# Reviewing nanobody edits against subtilisin inhibitor 1

The nanobody covered a surface made mostly of loops on subtilisin inhibitor 1 from Acorus calamus, where charged and polar side chains lay among prolines, a glycine and a valine.

Target sequence, possibly a single domain of the protein: MADQKASATRAPKNEWPEVVGLTAEEAQNRIKQDMGVVHFQVVPQGNYVTMDHRPQRVRIFIDPDNKVSRPPRIG

Starting nanobody: DVQLVESGGGVVQPGGSLRLSCVASGYTIGGNYNGWYRQAPGKEREKVAHILSDGYIYYADSAKGRFTISRDESKNTVYLQMNSLRPEDTAAYYCRAYVISTKKYYWGQGTLVTVSS

A model of the two together, with the target as the first chain:
């Protein structure tokens, strides 16, 4: 019996293209289902963001309709 | 002052194509949000597509594979190429911008598209 692994470990999810077009609140709720501790930064049009990377942060960029404008990513 | 003027609407048969133009004045379109929206009679205005300052493009499910948003900074113009048009694409089409320098969003006055035999 050589098979001792139950299943292959998946790479952790690091982006959420499926939430584009949702409100920021809906997107946050969806992302929380995939992550434990997470910090959100909602970024409106025209706002600058820092160039740093944080493993527990997800930036949510929104369009003028308060809808997610591009896939959120960890960073 | 900021102004957006749409053109290119008209009457077209199903399966046809139209190219909408949105000429911007009072700011440079590069580096700003631009979107195309539409409103059919009796319906809420809905986003069809947008292009972000860095070129990221979004299409609504109803537009994917048929419509293409683009911009030409030398003409300060945003385009919506609409192919394989269907009667349900009949609507007033509006250009929208968020202009970083003014911190405001703007609408054009709209151009009418009718898809009918």
């Amino acid at each position: 019996m050589a098979d001792q692994k139950a299943s292959a470990t998946r790479a952790p999810k690091n982006e959420w293209p499926e939430v584009v077009g949702l409100t920021a609140e809906e997107a946050q709720n969806r992302i929380k289902q995939d992550m434990g501790v997470v910090h959100f930064q909602v970024v409106p049009q025209g706002n600058y963001v820092t160039m740093d990377h944080r493993p527990q942060r997800v930036r949510i960029f929104i369009d003028p309709d308060n809808k997610v404008s591009r896939p959120p990513r960890i960073g | 002052d900021v102004q957006l003027v749409e053109s290119g609407g008209g009457v077209v048969q199903p399966g046809g194509s139209l190219r909408l133009s949105c000429v911007a004045s009072g700011y440079t379109i590069g580096g700003n949000y631009n979107g195309w929206y539409r409103q059919a009679p009796g319906k809420e205005r809905e986003k069809v597509a947008h292009i972000l300052s860095d070129g990221y493009i979004y299409y609504a499910d109803s537009a994917k594979g048929r419509f293409t948003i683009s911009r030409d900074e030398s003409k300060n113009t945003v385009y919506l190429q609409m192919n394989s048009l269907r009667p349900e694409d009949t609507a007033a089409y509006y250009c929208r911008a968020y202009v970083i320098s003014t911190k405001k969003y703007y609408w054009g006055q709209g151009t009418l598209v009718t898809v009918s035999s």

All structures and outcomes here were computed, so they are plausible predictions that no measurement has confirmed. Residues are numbered sequentially along each chain, without an antibody numbering scheme.

In the starting model, binder residues Lys47, Arg96 and Asp54 formed salt bridges with target Asp63, Asp65 and Arg70, respectively. Binder tyrosines supplied much of the packing, against target Val20, Gln45 and the loops carrying Pro64 and Arg70. Each mutant was built on the best design so far and compared with it.

## 1. p.Tyr58Gly

The CDR2 edit p.Tyr58Gly came out level with the starting design in the prediction and was not kept. Binder Tyr58 had rested on target Val20, whereas glycine made no lasting contact. Elsewhere, binder Ser53 gained hydrogen bonds to target Gln45, and binder Tyr33 lost its packing on target Asp63. These gains and losses may have offset each other.

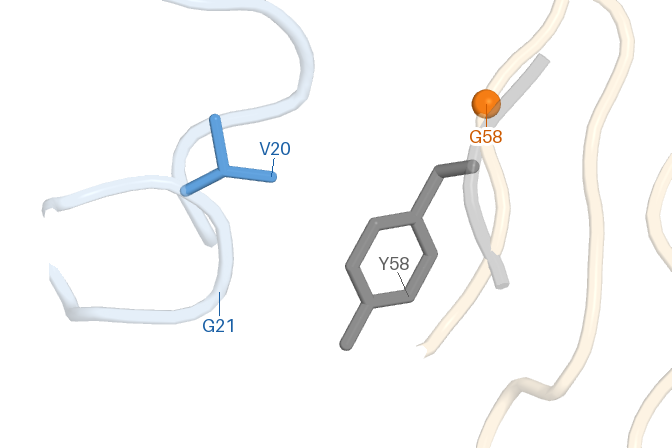
The p.Tyr58Gly site, with the old side chain in gray, the new residue in orange and target Val20 and Gly21 in blue. Each close-up shows one of several predicted models, with close polar atoms joined by dashes; the text counts only contacts that most of the models share.

## 2. p.Ile100Val and p.Tyr105Phe

Together, p.Ile100Val and p.Tyr105Phe in CDR3 came out behind in the prediction. Binder Ile100 had lain against target Gly46, and binder Tyr105 against target Pro64. The mutant lacked only a methyl group and a hydroxyl, yet it could not be placed reliably on the target. Neither edit could be blamed alone, and the pair was dropped.

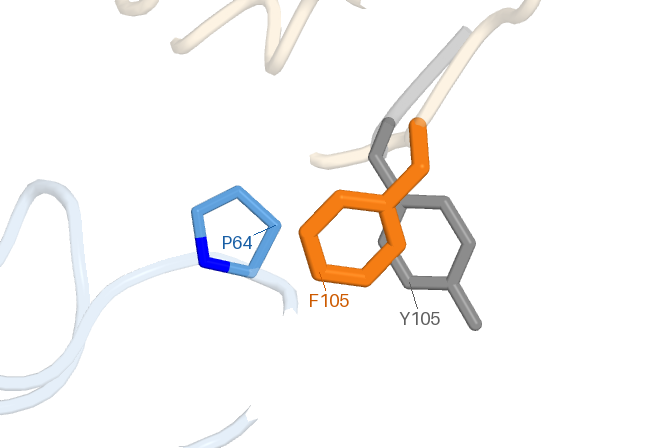
The p.Tyr105Phe edit beside target Pro64.

## 3. p.Asp54Trp

With p.Asp54Trp in CDR2, the mutant fell behind the starting design in the prediction. Binder Asp54 had formed a salt bridge with target Arg70, and the model found no dependable arrangement for its replacement. Tryptophan is bulky and neutral, so the lost charge pairing, the added size or both probably accounted for the setback.

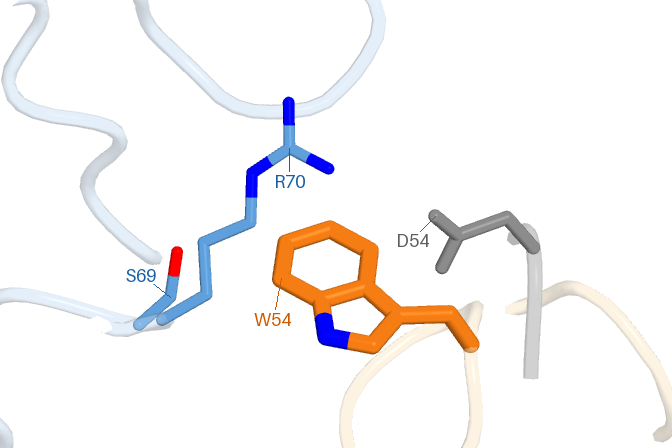
The p.Asp54Trp edit with target Ser69 and Arg70.

## 4. p.Arg96Tyr

The prediction put p.Arg96Tyr, in CDR3, behind the starting design. Binder Arg96 had leaned on target Pro64 while pairing its charge with target Asp65. The mutant's placement was too uncertain to show what tyrosine did there. An aromatic ring can cover a proline but cannot form a salt bridge, which was a likely source of the loss.

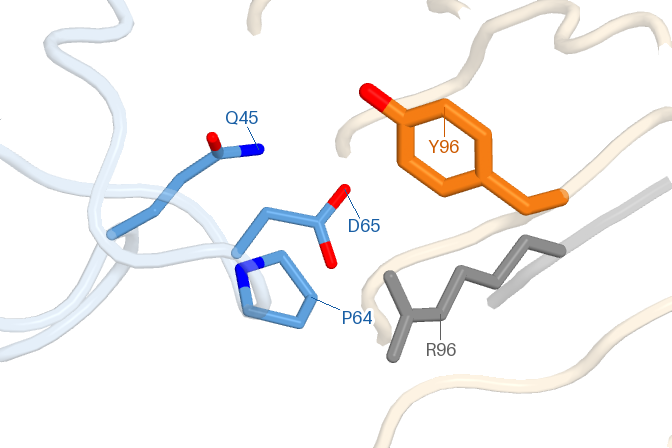
The p.Arg96Tyr edit near target Gln45, Pro64 and Asp65.

## 5. p.Tyr56Ser

The mutant carrying p.Tyr56Ser in CDR2 came out behind in the prediction, leaving the start as the best design so far. Binder Tyr56 had covered target Arg70 and Pro71, and with serine no convincing complex emerged. Both arginine and proline sit well against a flat ring, and serine was probably too short to offer a comparable surface.

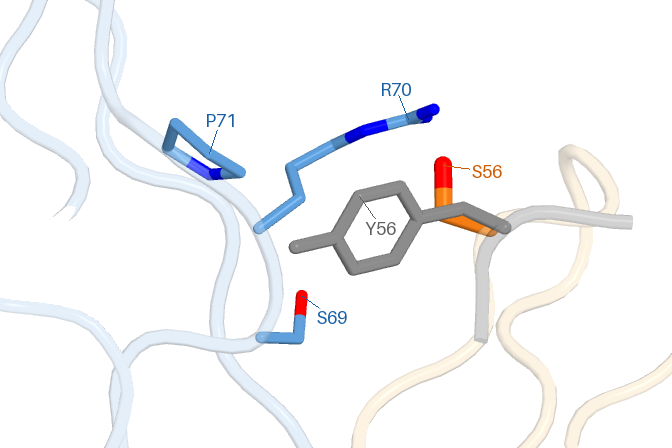
The p.Tyr56Ser mutant laid onto the earlier design's pose, with target Ser69, Arg70 and Pro71.

## 6. p.Ile100Val and p.Tyr105Asn

Combining p.Ile100Val and p.Tyr105Asn in CDR3 put the mutant far ahead in the prediction, and it became the best design so far. Binder Val100 still met target Gly46, while binder Asn105 only grazed target Pro64. Target Gln45 gained packing from binder Leu52 and hydrogen bonds from the backbone and side chain of binder Ser53. Meanwhile, binder Tyr37 lost its hydrogen bond and packing with target Asp65, and binder Tyr56 left target Pro71.

This design differed from mutant 2 only at position 105, so asparagine was favored over phenylalanine alongside Val100. Removing the ring may have let the nanobody settle toward target Gln45. The valine's own contribution was not isolated.

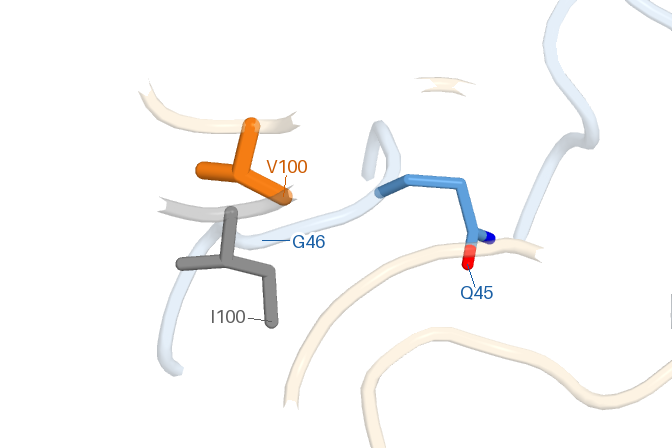
The p.Ile100Val edit beside target Gln45 and Gly46.

## 7. p.Arg96Asn

In CDR3, p.Arg96Asn came out far behind the new best design in the prediction. Binder Arg96 had still engaged target Pro64 and Asp65, but the mutant gave no trustworthy interface. With both a large and a small neutral replacement faring poorly, the position appeared to need arginine's positive charge, its reach or both.

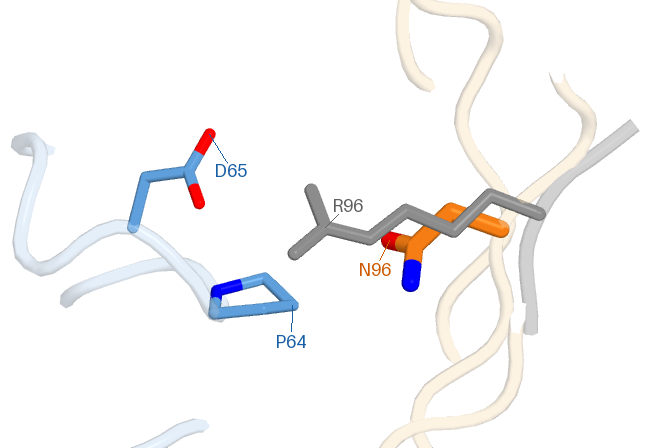
The p.Arg96Asn edit with target Pro64 and Asp65.

## 8. p.His50Ala

The CDR2 edit p.His50Ala moved the design ahead in the prediction and was carried forward. Binder His50 had touched target Ser69 and hydrogen bonded to its backbone. Alanine kept no regular contact, but binder Ser53 now also packed against target Gln45. Histidine may have cost more in crowding or burial of polar atoms than its hydrogen bond returned.

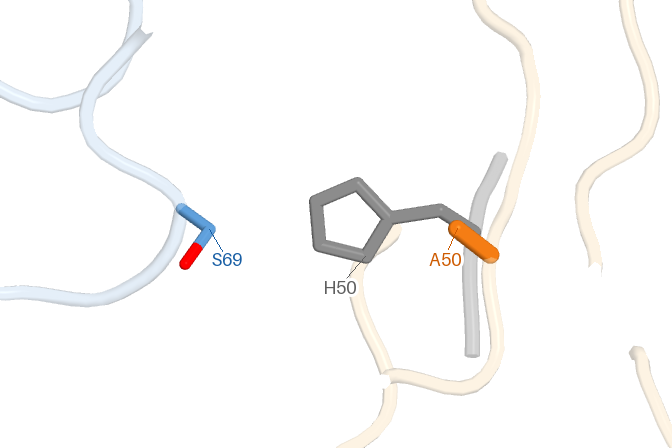
The p.His50Ala edit next to target Ser69.

## 9. p.Leu52Ala

Nearby in CDR2, p.Leu52Ala came out ahead in the prediction and joined the best design so far. Binder Leu52 had pressed against target Gln45 and Ser69, whereas alanine only brushed target Gln45 and Arg70. No new contact appeared elsewhere, so the contacts did not explain the gain, although relief of crowding was one possibility.

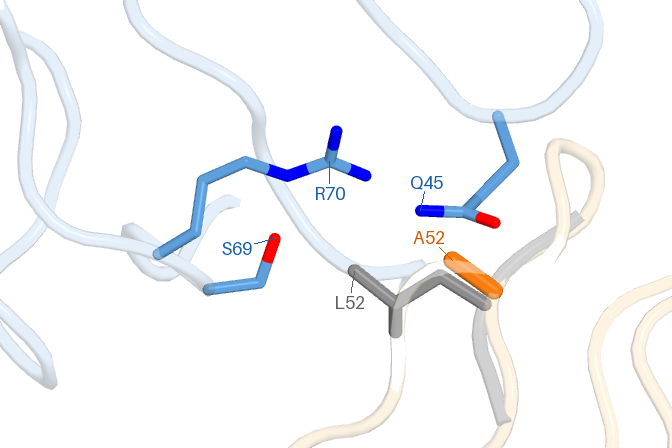
The p.Leu52Ala edit among target Gln45, Ser69 and Arg70.

## 10. p.Tyr56Gly

After p.Tyr56Gly in CDR2, the mutant landed far behind the best design so far in the prediction. Binder Tyr56 had been lying against target Arg70, and without it the model could not settle on a complex. As with serine in mutant 5, the likely cause was removal of the ring from the target's arginine. Glycine may also have loosened the loop.

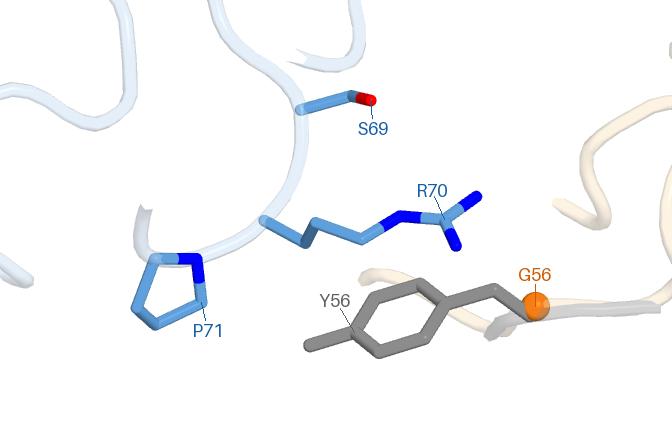
The p.Tyr56Gly mutant superimposed on the earlier design's pose, with target Ser69, Arg70 and Pro71.

## 11. p.Tyr58Gly

Repeated on the best design so far, p.Tyr58Gly finished about even in the prediction and was not adopted. The contact between this CDR2 tyrosine and target Val20 disappeared again, this time with nothing gained elsewhere. The same outcome in two backgrounds suggested that the contact contributed little, unlike that of the binder's nearby Tyr56.

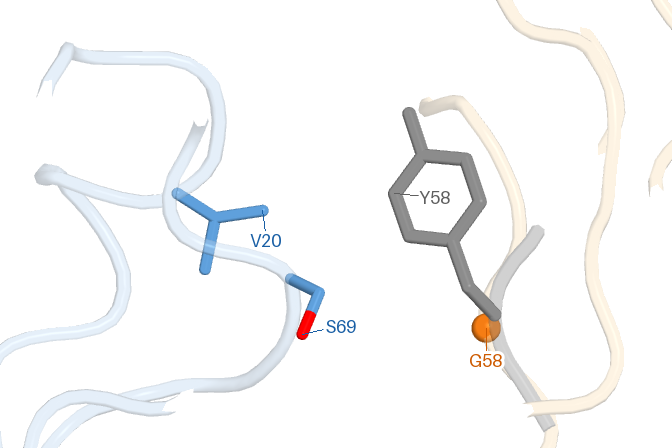
The p.Tyr58Gly edit with target Val20 and Ser69.

## 12. p.Asn105Trp

The prediction placed p.Asn105Trp, in CDR3, far behind, so asparagine stayed. Binder Asn105 had made only glancing contact with target Pro64, and the tryptophan mutant had no reliable position on the target. Designs with tyrosine, phenylalanine or tryptophan here had all trailed designs with asparagine, suggesting that a large ring suited this spot poorly.

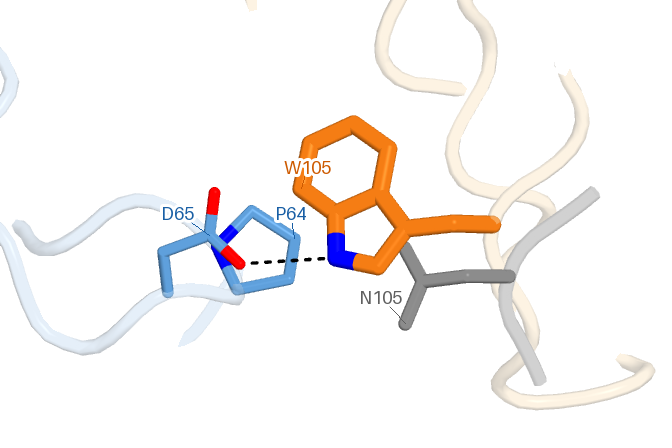
The p.Asn105Trp edit near target Pro64 and Asp65.

## 13. p.Ser53Gly and p.Tyr58Ser

The CDR2 pair p.Ser53Gly and p.Tyr58Ser came out behind in the prediction and was discarded. Binder Gly53 kept the backbone hydrogen bond to target Gln45. It lost serine's side-chain hydrogen bond and packing there, along with a hydrogen bond to the backbone of target Gly46. Binder Ser58 gave up target Val20 and only skimmed target Ser69.

Because Tyr58 had seemed dispensable, losing the Ser53 side chain was the likelier cause, but neither edit was tested alone.

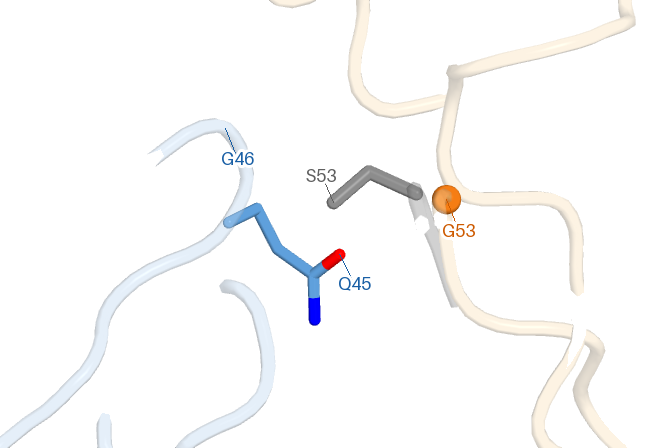
The p.Ser53Gly edit beside target Gln45 and Gly46.

## 14. p.Val100Ala

Shortening a CDR3 side chain with p.Val100Ala left the mutant behind in the prediction, and valine was retained. Binder Val100 had fitted against target Gly46, which alanine scarcely reached, and binder Ser53 also lost its packing on target Gln45. Since glycine has no side chain, the binder probably had to supply the bulk to close that gap.

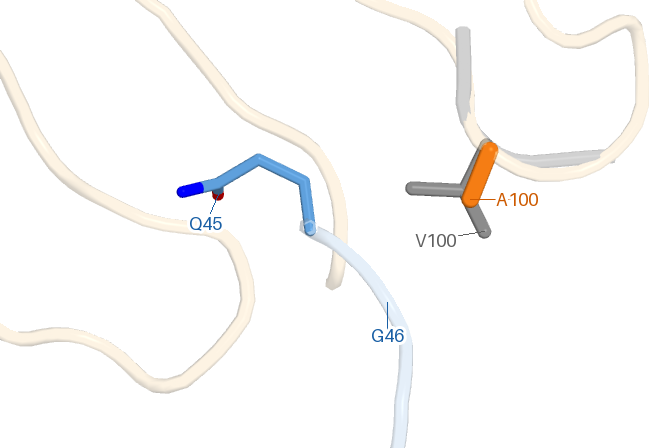
The p.Val100Ala edit with target Gln45 and Gly46.

## 15. p.Tyr33Asn

The CDR1 edit p.Tyr33Asn came out far behind the best design so far in the prediction. Binder Tyr33 had spanned target Gln45, Asp63 and Pro64, while the mutant's binding arrangement remained unresolved. Asparagine was probably too small and polar to replace a ring that bridged separate loops of the target.

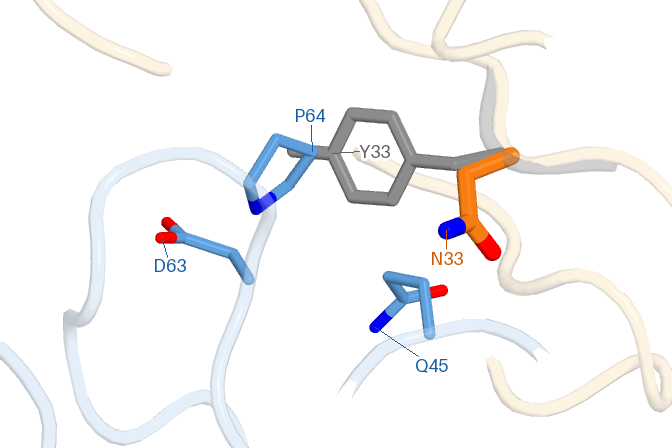
The p.Tyr33Asn mutant overlaid on the earlier design's pose, with target Gln45, Asp63 and Pro64.

## 16. p.Thr102Glu

With p.Thr102Glu in CDR3, the prediction was essentially unchanged, and the edit was not kept. Neither threonine nor glutamate held a consistent contact with the target. The added negative charge presumably lay too far from the interface to matter.

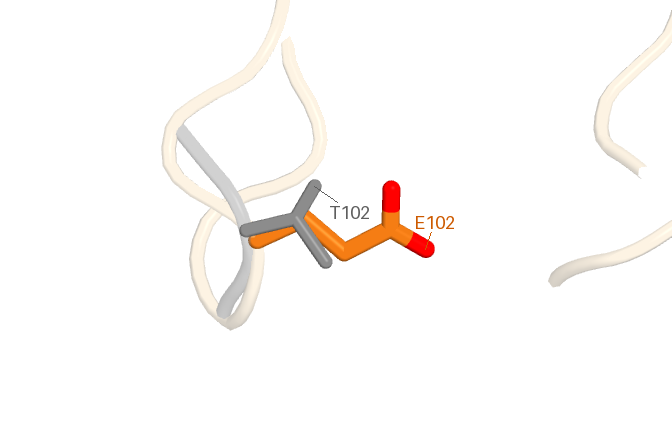
The p.Thr102Glu edit, with no target residue close enough to be drawn.

## The best design and what the predictions favored

The best design overall was mutant 9, which carried p.His50Ala, p.Leu52Ala, p.Ile100Val and p.Tyr105Asn. It came out far ahead of the start in the prediction, with a confidently modelled interface.

Final nanobody: DVQLVESGGGVVQPGGSLRLSCVASGYTIGGNYNGWYRQAPGKEREKVAAIASDGYIYYADSAKGRFTISRDESKNTVYLQMNSLRPEDTAAYYCRAYVVSTKKNYWGQGTLVTVSS

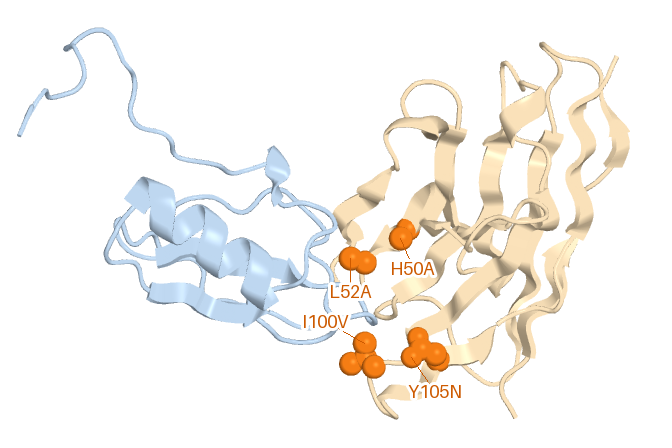
The whole final complex, with the target in pale blue, the binder in pale orange and the side chains that differ from the start as orange spheres.

The predictions favored a binder that matched the target's charges, with Arg96 facing target Asp65 and Asp54 facing target Arg70. Binder Lys47 also paired with target Asp63, but was never edited. Aromatic rings were preferred at binder position 33, across target Gln45, Asp63 and Pro64, and at position 56, against target Arg70. Binder Tyr98 covered target Gln45 and Pro64, although its importance went untested.

Around those anchors, the predictions favored modest side chains on the binder: alanine at 50 and 52, asparagine at 105, valine at 100 to reach target Gly46, and probably serine at 53 to hydrogen bond with target Gln45 and Gly46. Binder position 58 tolerated glycine, and 102 tolerated glutamate. The changes to avoid, on this computed evidence, were neutral replacements for Asp54 or Arg96, removal of the rings at 33 or 56, shrinking Val100 to alanine, and a bulky aromatic at 105.